# Designing an antibody Fv against a sigma-70 region 4 protein

The target's only tryptophan sat on a helix in the binding site, which it shared with charged side chains and a hydrophobic tail ending in methionine. The target was an RNA polymerase sigma-70 region 4 domain-containing protein from the Terrabacteria group, and the binder was an antibody Fv. All structures and binding effects here were computed, not measured.

Target sequence: MDVTRKRARAWLRMCSRIELDRAMEEARLTEQQREVIELMFTRGLSVVAIKLRCNMDESTVKRILARSYDKIYNVIM

Starting Fv: VH: EVQLVESGGGLVQPGGSLRLSCAASGFTFSSYWMSWVRQAPGKGPEWVANINQDGSEKHYVDSVKGRFTISRDNAKNSLYLQMNSLRAEDTAVYYCARLFGRRSGFEYWGQGTLVTVSS VL: DIQMTQSPSSLSASVGDRVTVTCRASEFIIGNLNWYQQKPGKAPKVLIYAKILLASGVPSRFSGSGSGTDFTLTISSLQPEDFATYYCQQSARTPWTFGQGTKLEIK

Predicted structure:
């Protein structure tokens, strides 16, 4: 995972709930992207847990995360 | 090693013009937003202008709009600030800076070049 | 424009102290808040970007926190080399703006 995505992930691990909600809105995350981000960063689910809950491939979850990180990076960076 | 070296500062009369240059090395210059930031003696920094990677997007603080022009030459790894109609309040050390990204802070700063506007 | 107000304007502390500097924005900022250290005669140096991310080569005793309009820079155990002026700066919306600065003096 590249530096820009690592920076977005680090920020998401440390932000407040109100900051998370505002960042997701400004980044215009899709409903699917928002759901995956919330499961990971507010409920603490792993990629494996998310794939099982959402009935997706692990690669699909990772791709959704990566695009979400790119959008969040553009808001906070 | 990232290096930013400003030049072109000096003493100039009000109404005069000056062109600042910044030589960049140690990174892919064309991949980064760049900025000019100034600091008047005894005061805090003030953002002056931003320019994107290809020079198609530029932003200025209101006090310099119409007088200052930010530009870049990616082939020469150089950033410029053309300052016209200079005023006493433009007196400051001018820093060249590389941004983390388009809405980010100033990751690297040059040493600065002093501009003094005085009769 | 987004105005940045720092407090205190100056403070003195001893080596080993925990020091906090605060910064208030006139509008909500999601995370485009940066902190800089400046020593006399030198250019500013970035400490914290995106509110909470530590810049490369910056000691881990520095941290950023806060939310919305209220932001804090913390030095967990003050060192002699931390004598400097500290600035917050927002990069959320042009014109980008700095706080007035906080001068930290070491006893």
């Amino acid at each position: 995972m590249d530096v820009t995505r690592k920076r977005a992930r680090a920020w998401l691990r440390m932000c407040s709930r109100i900051e998370l909600d505002r960042a997701m809105e400004e980044a215009r995350l899709t409903e699917q992207q928002r759901e995956v981000i919330e499961l990971m960063f507010t409920r603490g689910l792993s990629v494996v847990a998310i794939k099982l809950r959402c009935n997706m491939d692990e690669s699909t979850v990772k791709r959704i995360l990566a695009r979400s990180y790119d959008k969040i990076y553009n808001v906070i960076m | 090693e990232v290096q930013l070296v400003e030049s072109g500062g000096g003493l100039v009369q009000p109404g005069g013009s000056l062109r600042l240059s910044c030589a960049a090395s140690g990174f892919t210059f064309s991949s980064y937003w760049m900025s000019w930031v100034r600091q008047a003696p005894g005061k805090g920094p003030e953002w002056v202008a931003n320019i994107n990677q290809d020079g198609s997007e530029k932003h200025y603080v209101d006090s310099v709009k119409g007088r200052f022009t930010i530009s870049r030459d990616n082939a020469k790894n150089s950033l410029y600030l053309q300052m016209n109609s200079l005023r006493a309040e433009d007196t400051a050390v001018y820093y060249c800076a590389r941004l983390f990204g388009r809405r980010s802070g100033f990751e690297y700063w040059g040493q600065g070049t002093l501009v003094t506007v005085s009769s | 424009d987004i105005q940045m107000t720092q407090s205190p304007s100056s403070l003195s502390a001893s080596v080993g102290d925990r020091v906090t500097v605060t910064c208030r924005a006139s509008e909500f900022i999601i995370g485009n808040l940066n902190w800089y250290q400046q020593k006399p005669g030198k250019a500013p140096k970035v400490l914290i970007y995106a509110k909470i991310l530590l810049a490369s080569g910056v000691p881990s005793r520095f941290s950023g926190s806060g939310s919305g309009t209220d932001f804090t820079l913390t030095i967990s155990s003050l060192q002699p080399e931390d004598f400097a002026t500290y600035y917050c700066q927002q990069s959320a919306r042009t014109p980008w703006t700095f706080g007035q600065g906080t001068k930290l003096e070491i006893k």

The prefixes H: and L: mark the binder's heavy and light chains, and target residues have no prefix. Numbering is sequential along each chain. In the starting model, CDR-H3 held the terminal M77, while the light chain covered W11 and the helical surface around it. Each mutant was made from, and compared with, the current lead, meaning the best design so far.

## 1. H:S104->A

H:S104->A, in CDR-H3, left the modelled interface about as good as before. Serine had rested against M77 and shared a backbone hydrogen bond with it, whereas alanine kept only the packing. The hydroxyl seemed dispensable, but the change was not kept.

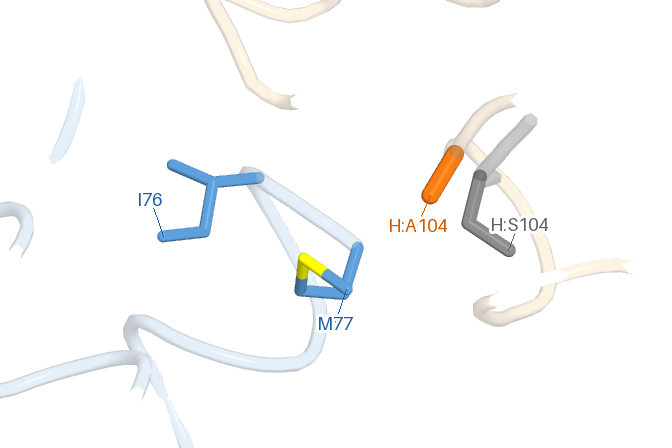
H:S104->A beside I76 and M77, with the old side chain gray, the new one orange and target residues blue. Each close-up shows one of several predicted models, with close polar atoms joined by dashes; only those that persist from model to model count as bonds in the text.

## 2. L:I30->L

L:I30->L, in CDR-L1, brought neither a predicted gain nor a loss. Isoleucine had touched W11, R22, A23, E26 and V75, and leucine exchanged E26 for E19. The H:R103 salt bridge to E26 and the L:K51 packing against E19 also disappeared. An aliphatic side chain of the same size apparently served equally well, and isoleucine stayed.

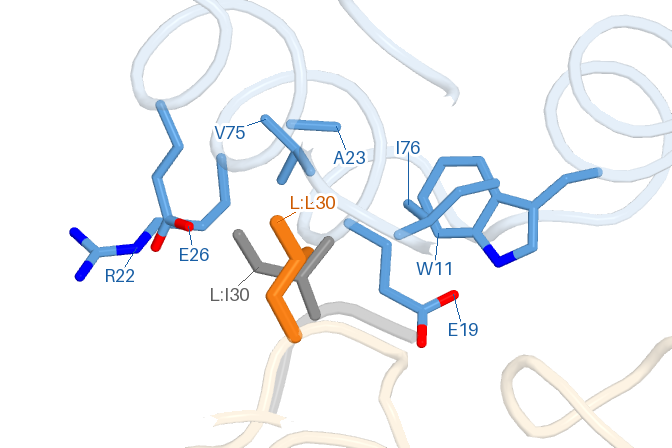
L:I30->L among target residues W11, E19, R22, A23, E26 and V75.

## 3. L:I30->F

With L:I30->F, the modelled interface deteriorated. The mutant could not be placed reliably on the target, so its contacts were unknown. Since leucine had been tolerated, the space between W11, R22 and V75 may have suited an aliphatic group better than a larger, rigid ring.

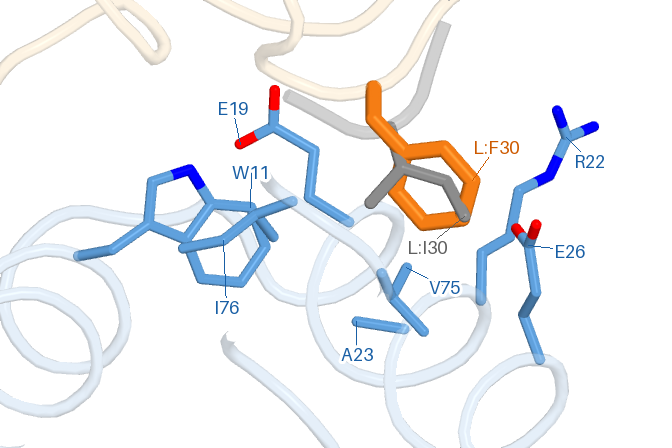
L:I30->F with the target's W11, R22, A23 and V75.

## 4. L:A50->F

L:A50->F, in CDR-L2, gave a predicted loss. Alanine had hydrogen-bonded to W11 through its backbone, and no dependable arrangement emerged for phenylalanine. With the main chain so near the target, there was probably little room for a ring.

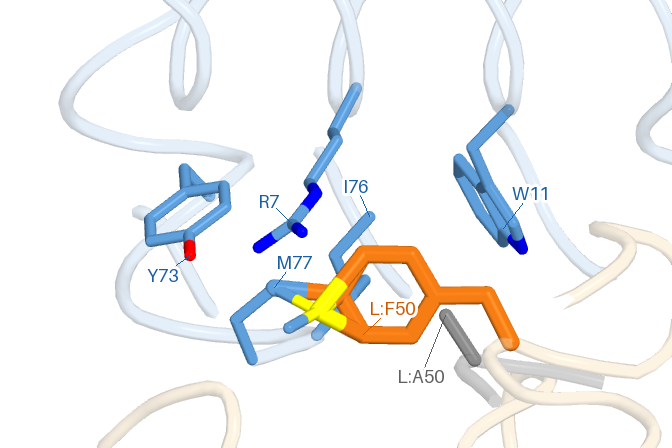
L:A50->F near target residues R7, W11, I76 and M77.

## 5. L:A50->W

A predicted loss also followed L:A50->W. The binding geometry became uncertain, leaving the fate of the backbone bond to W11 unknown. Both aromatic results were consistent with crowding at this position.

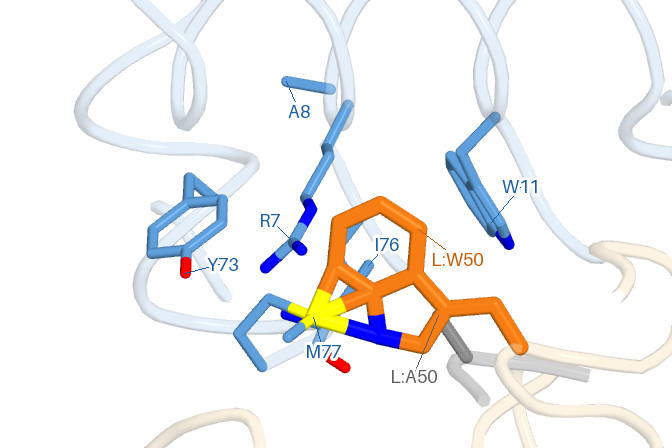
L:A50->W alongside the target's R7, A8, W11 and Y73.

## 6. L:G31->R

The modelled interface deteriorated with L:G31->R in CDR-L1. Glycine had only grazed W11, and the arginine mutant had no trustworthy placement. The long, charged side chain may not have fitted, or the loop may have needed glycine's backbone freedom.

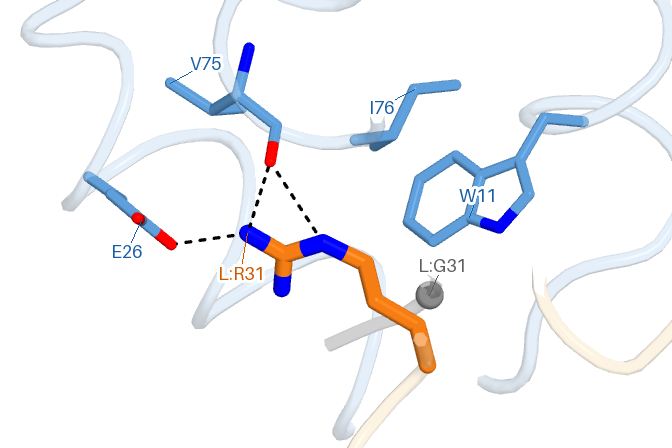
L:G31->R with target residues W11, E26, V75 and I76.

## 7. H:R103->S

H:R103->S, in CDR-H3, was predicted to be roughly neutral. Serine gave up the salt bridge to E26 but preserved the backbone hydrogen bond with M77. Elsewhere, H:F100 gained contact with R7, H:R102 lost its bond to M77, and L:N32 stopped packing against I76. The salt bridge therefore looked nonessential, although the current lead retained arginine.

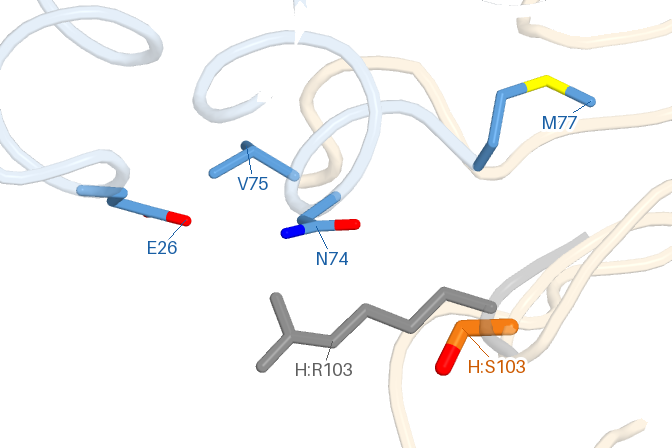
H:R103->S beside the target's E26, N74, V75 and M77.

## 8. H:F100->W

H:F100->W, also in CDR-H3, made no appreciable predicted difference. Phenylalanine had lain against M77, and the larger indole reached R7 as well, while H:R102 lost its backbone bond to M77. These effects may have cancelled, and the change was set aside.

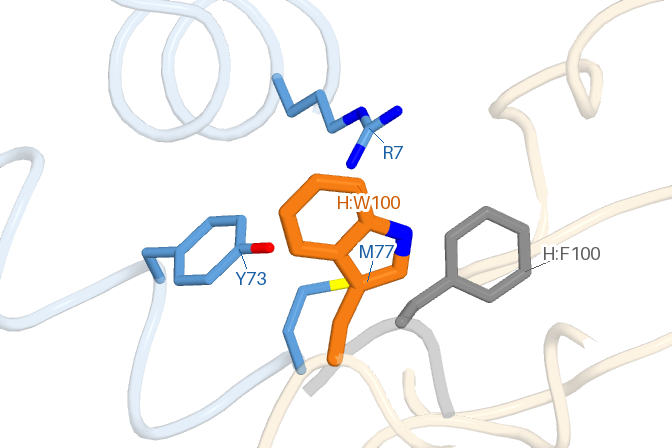
H:F100->W near target residues R7, Y73 and M77.

## 9. L:F28->G

L:F28->G, in CDR-L1, produced a predicted loss. The ring had covered I18 and R22, and without it the model settled on no convincing complex. Lost nonpolar packing was a plausible cause, though glycine could also have loosened the loop.

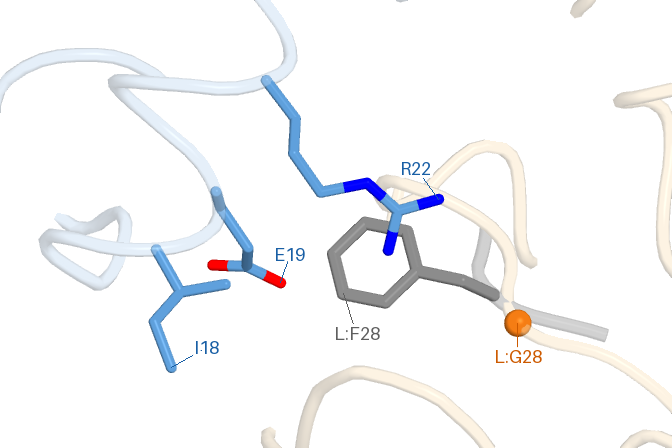
L:F28->G with the target's I18, E19 and R22.

## 10. L:A50->E

L:A50->E caused a large predicted loss. Where alanine had made its backbone bond to W11, glutamate could not be positioned with any certainty. It fared worse than either aromatic, perhaps because it added the cost of burying a charge near W11 to that of extra bulk. The starting design remained the current lead.

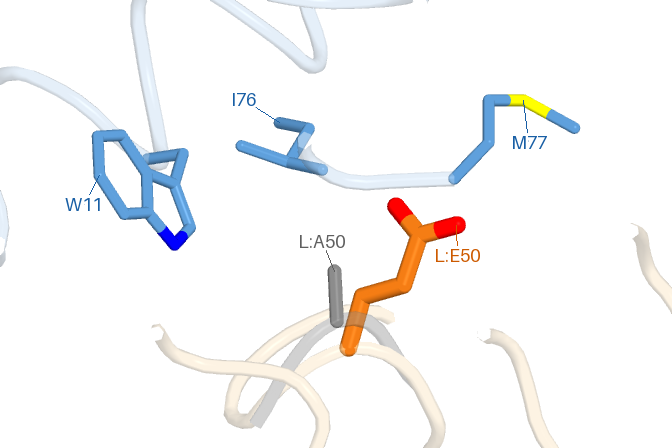
L:A50->E beside target residues W11, I76 and M77.

## 11. L:L53->F

L:L53->F, in CDR-L2, delivered a large predicted gain and became the current lead. Leucine had packed against R7 and A10, whereas phenylalanine met R7 and W11. A flat aromatic face can pair well with both arginine and tryptophan, which may explain the result.

The surrounding contacts shifted too. H:R103 gained packing with V75, as did L:F28 with E19. Meanwhile L:Y49 lost its packing with R7, L:K51 its packing with E19, and L:A50 its backbone bond to W11.

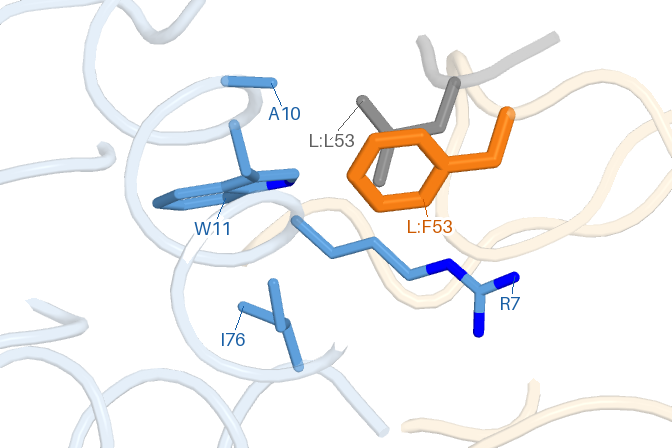
L:L53->F among the target's R7, A10, W11 and I76.

## 12. L:F53->V

With L:F53->V, the modelled interface deteriorated sharply. The ring that had met R7 and W11 was gone, and the mutant's position on the target was unresolved. Taken with leucine, short, branched valine suggested that this position rewarded reach and aromatic surface beyond simple hydrophobicity. Phenylalanine stayed.

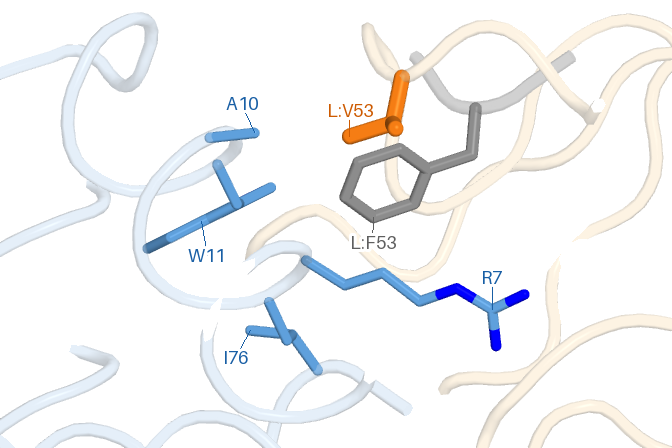
L:F53->V with target residues R7, A10, W11 and I76.

## 13. L:Y49->Q

The framework change L:Y49->Q led to a predicted loss. Glutamine still touched M77 but lacked tyrosine's hydrogen bond to R7. L:F53 picked up contact with M77, while H:R102 lost its bond to M77 and H:R103 its packing against V75. Tyrosine's rigid ring probably held a polar group toward R7 better than a flexible amide side chain could.

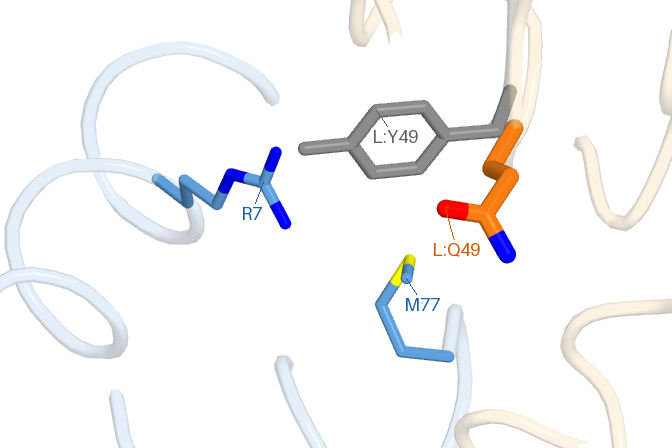
L:Y49->Q beside the target's R7 and M77.

## 14. H:R102->S

H:R102->S, in CDR-H3, resulted in a predicted loss. Arginine had shared a backbone hydrogen bond with M77, which serine scarcely reached. The side chain may have helped position the loop. However, mutants 7 and 8 had lost the same bond without penalty, so the contacts did not fully explain this outcome.

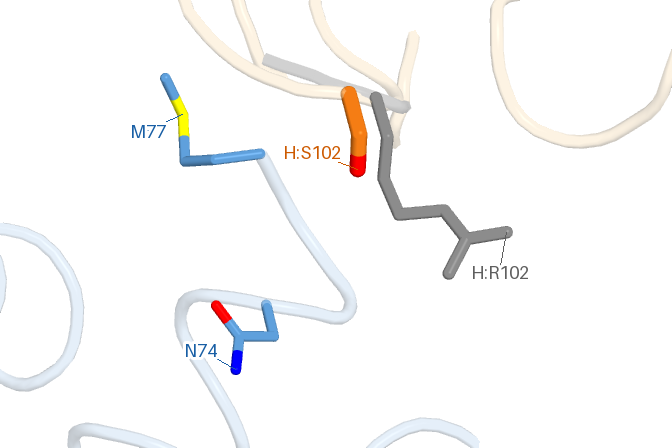
H:R102->S near target residues N74 and M77.

## 15. L:N32->I

The modelled interface improved with L:N32->I in CDR-L1, and the change was kept. Asparagine had hydrogen-bonded to the backbone of V75 and I76, whereas isoleucine packed against I76. New hydrogen bonds joined H:R103 to the V75 backbone, and the L:G31 backbone to W11 and E19. Packing was lost between H:F100 and M77, H:R103 and V75, and L:F53 and W11. A nonpolar side chain plausibly suited the hydrophobic tail, with H:R103 taking over part of asparagine's polar role.

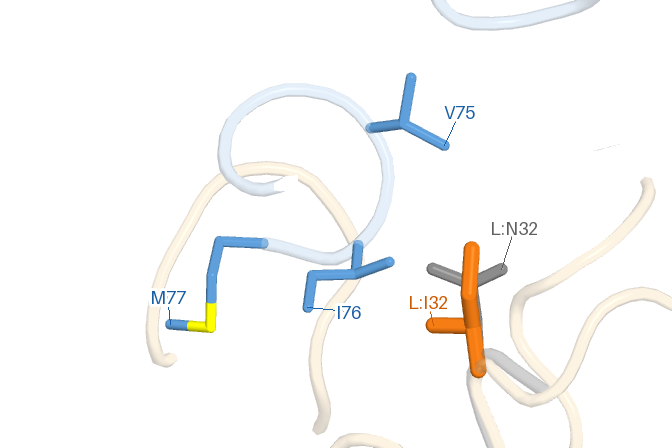
L:N32->I alongside the target's V75, I76 and M77.

## The final design

The best design carried L:L53->F + L:N32->I, a large predicted gain over the start. Its interface was modelled with moderate confidence.

Final Fv: VH: EVQLVESGGGLVQPGGSLRLSCAASGFTFSSYWMSWVRQAPGKGPEWVANINQDGSEKHYVDSVKGRFTISRDNAKNSLYLQMNSLRAEDTAVYYCARLFGRRSGFEYWGQGTLVTVSS VL: DIQMTQSPSSLSASVGDRVTVTCRASEFIIGILNWYQQKPGKAPKVLIYAKIFLASGVPSRFSGSGSGTDFTLTISSLQPEDFATYYCQQSARTPWTFGQGTKLEIK

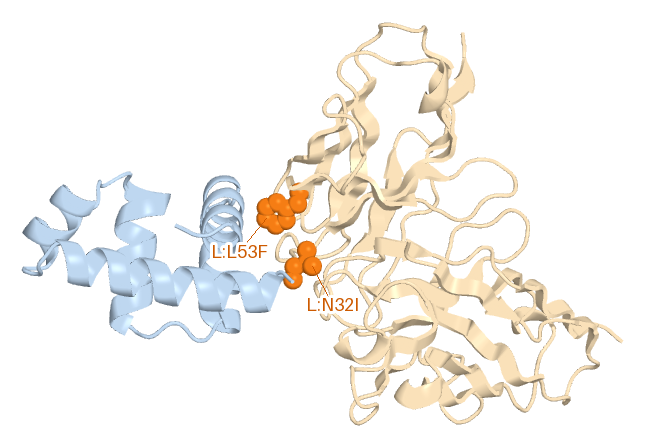
The whole final complex, with the target pale blue, the binder pale orange and the side chains of L:L53->F + L:N32->I as orange spheres.

## What the target wanted from a binder

The predictions favored nonpolar cover for the target's tail: an aromatic ring at L:F53, which finally lay against R7 and I76, and an aliphatic side chain at L:I32 against I76. They also favored tyrosine at L:Y49, bridging R7 and M77, and arginine at H:R102, whose backbone held M77. Around I18, E19 and R22, they preferred the ring of L:F28 and a medium aliphatic residue at L:I30. L:K51, L:I52 and L:S67 also made contacts but were never varied, while H:F100, H:R103 and H:S104 each tolerated the one replacement tried.

The predictions argued against bulk or charge at the small residues near W11, L:A50 and L:G31, and against phenylalanine at L:I30. They likewise disfavored shortening H:R102 to serine or removing the rings of L:F28, L:Y49 and L:F53.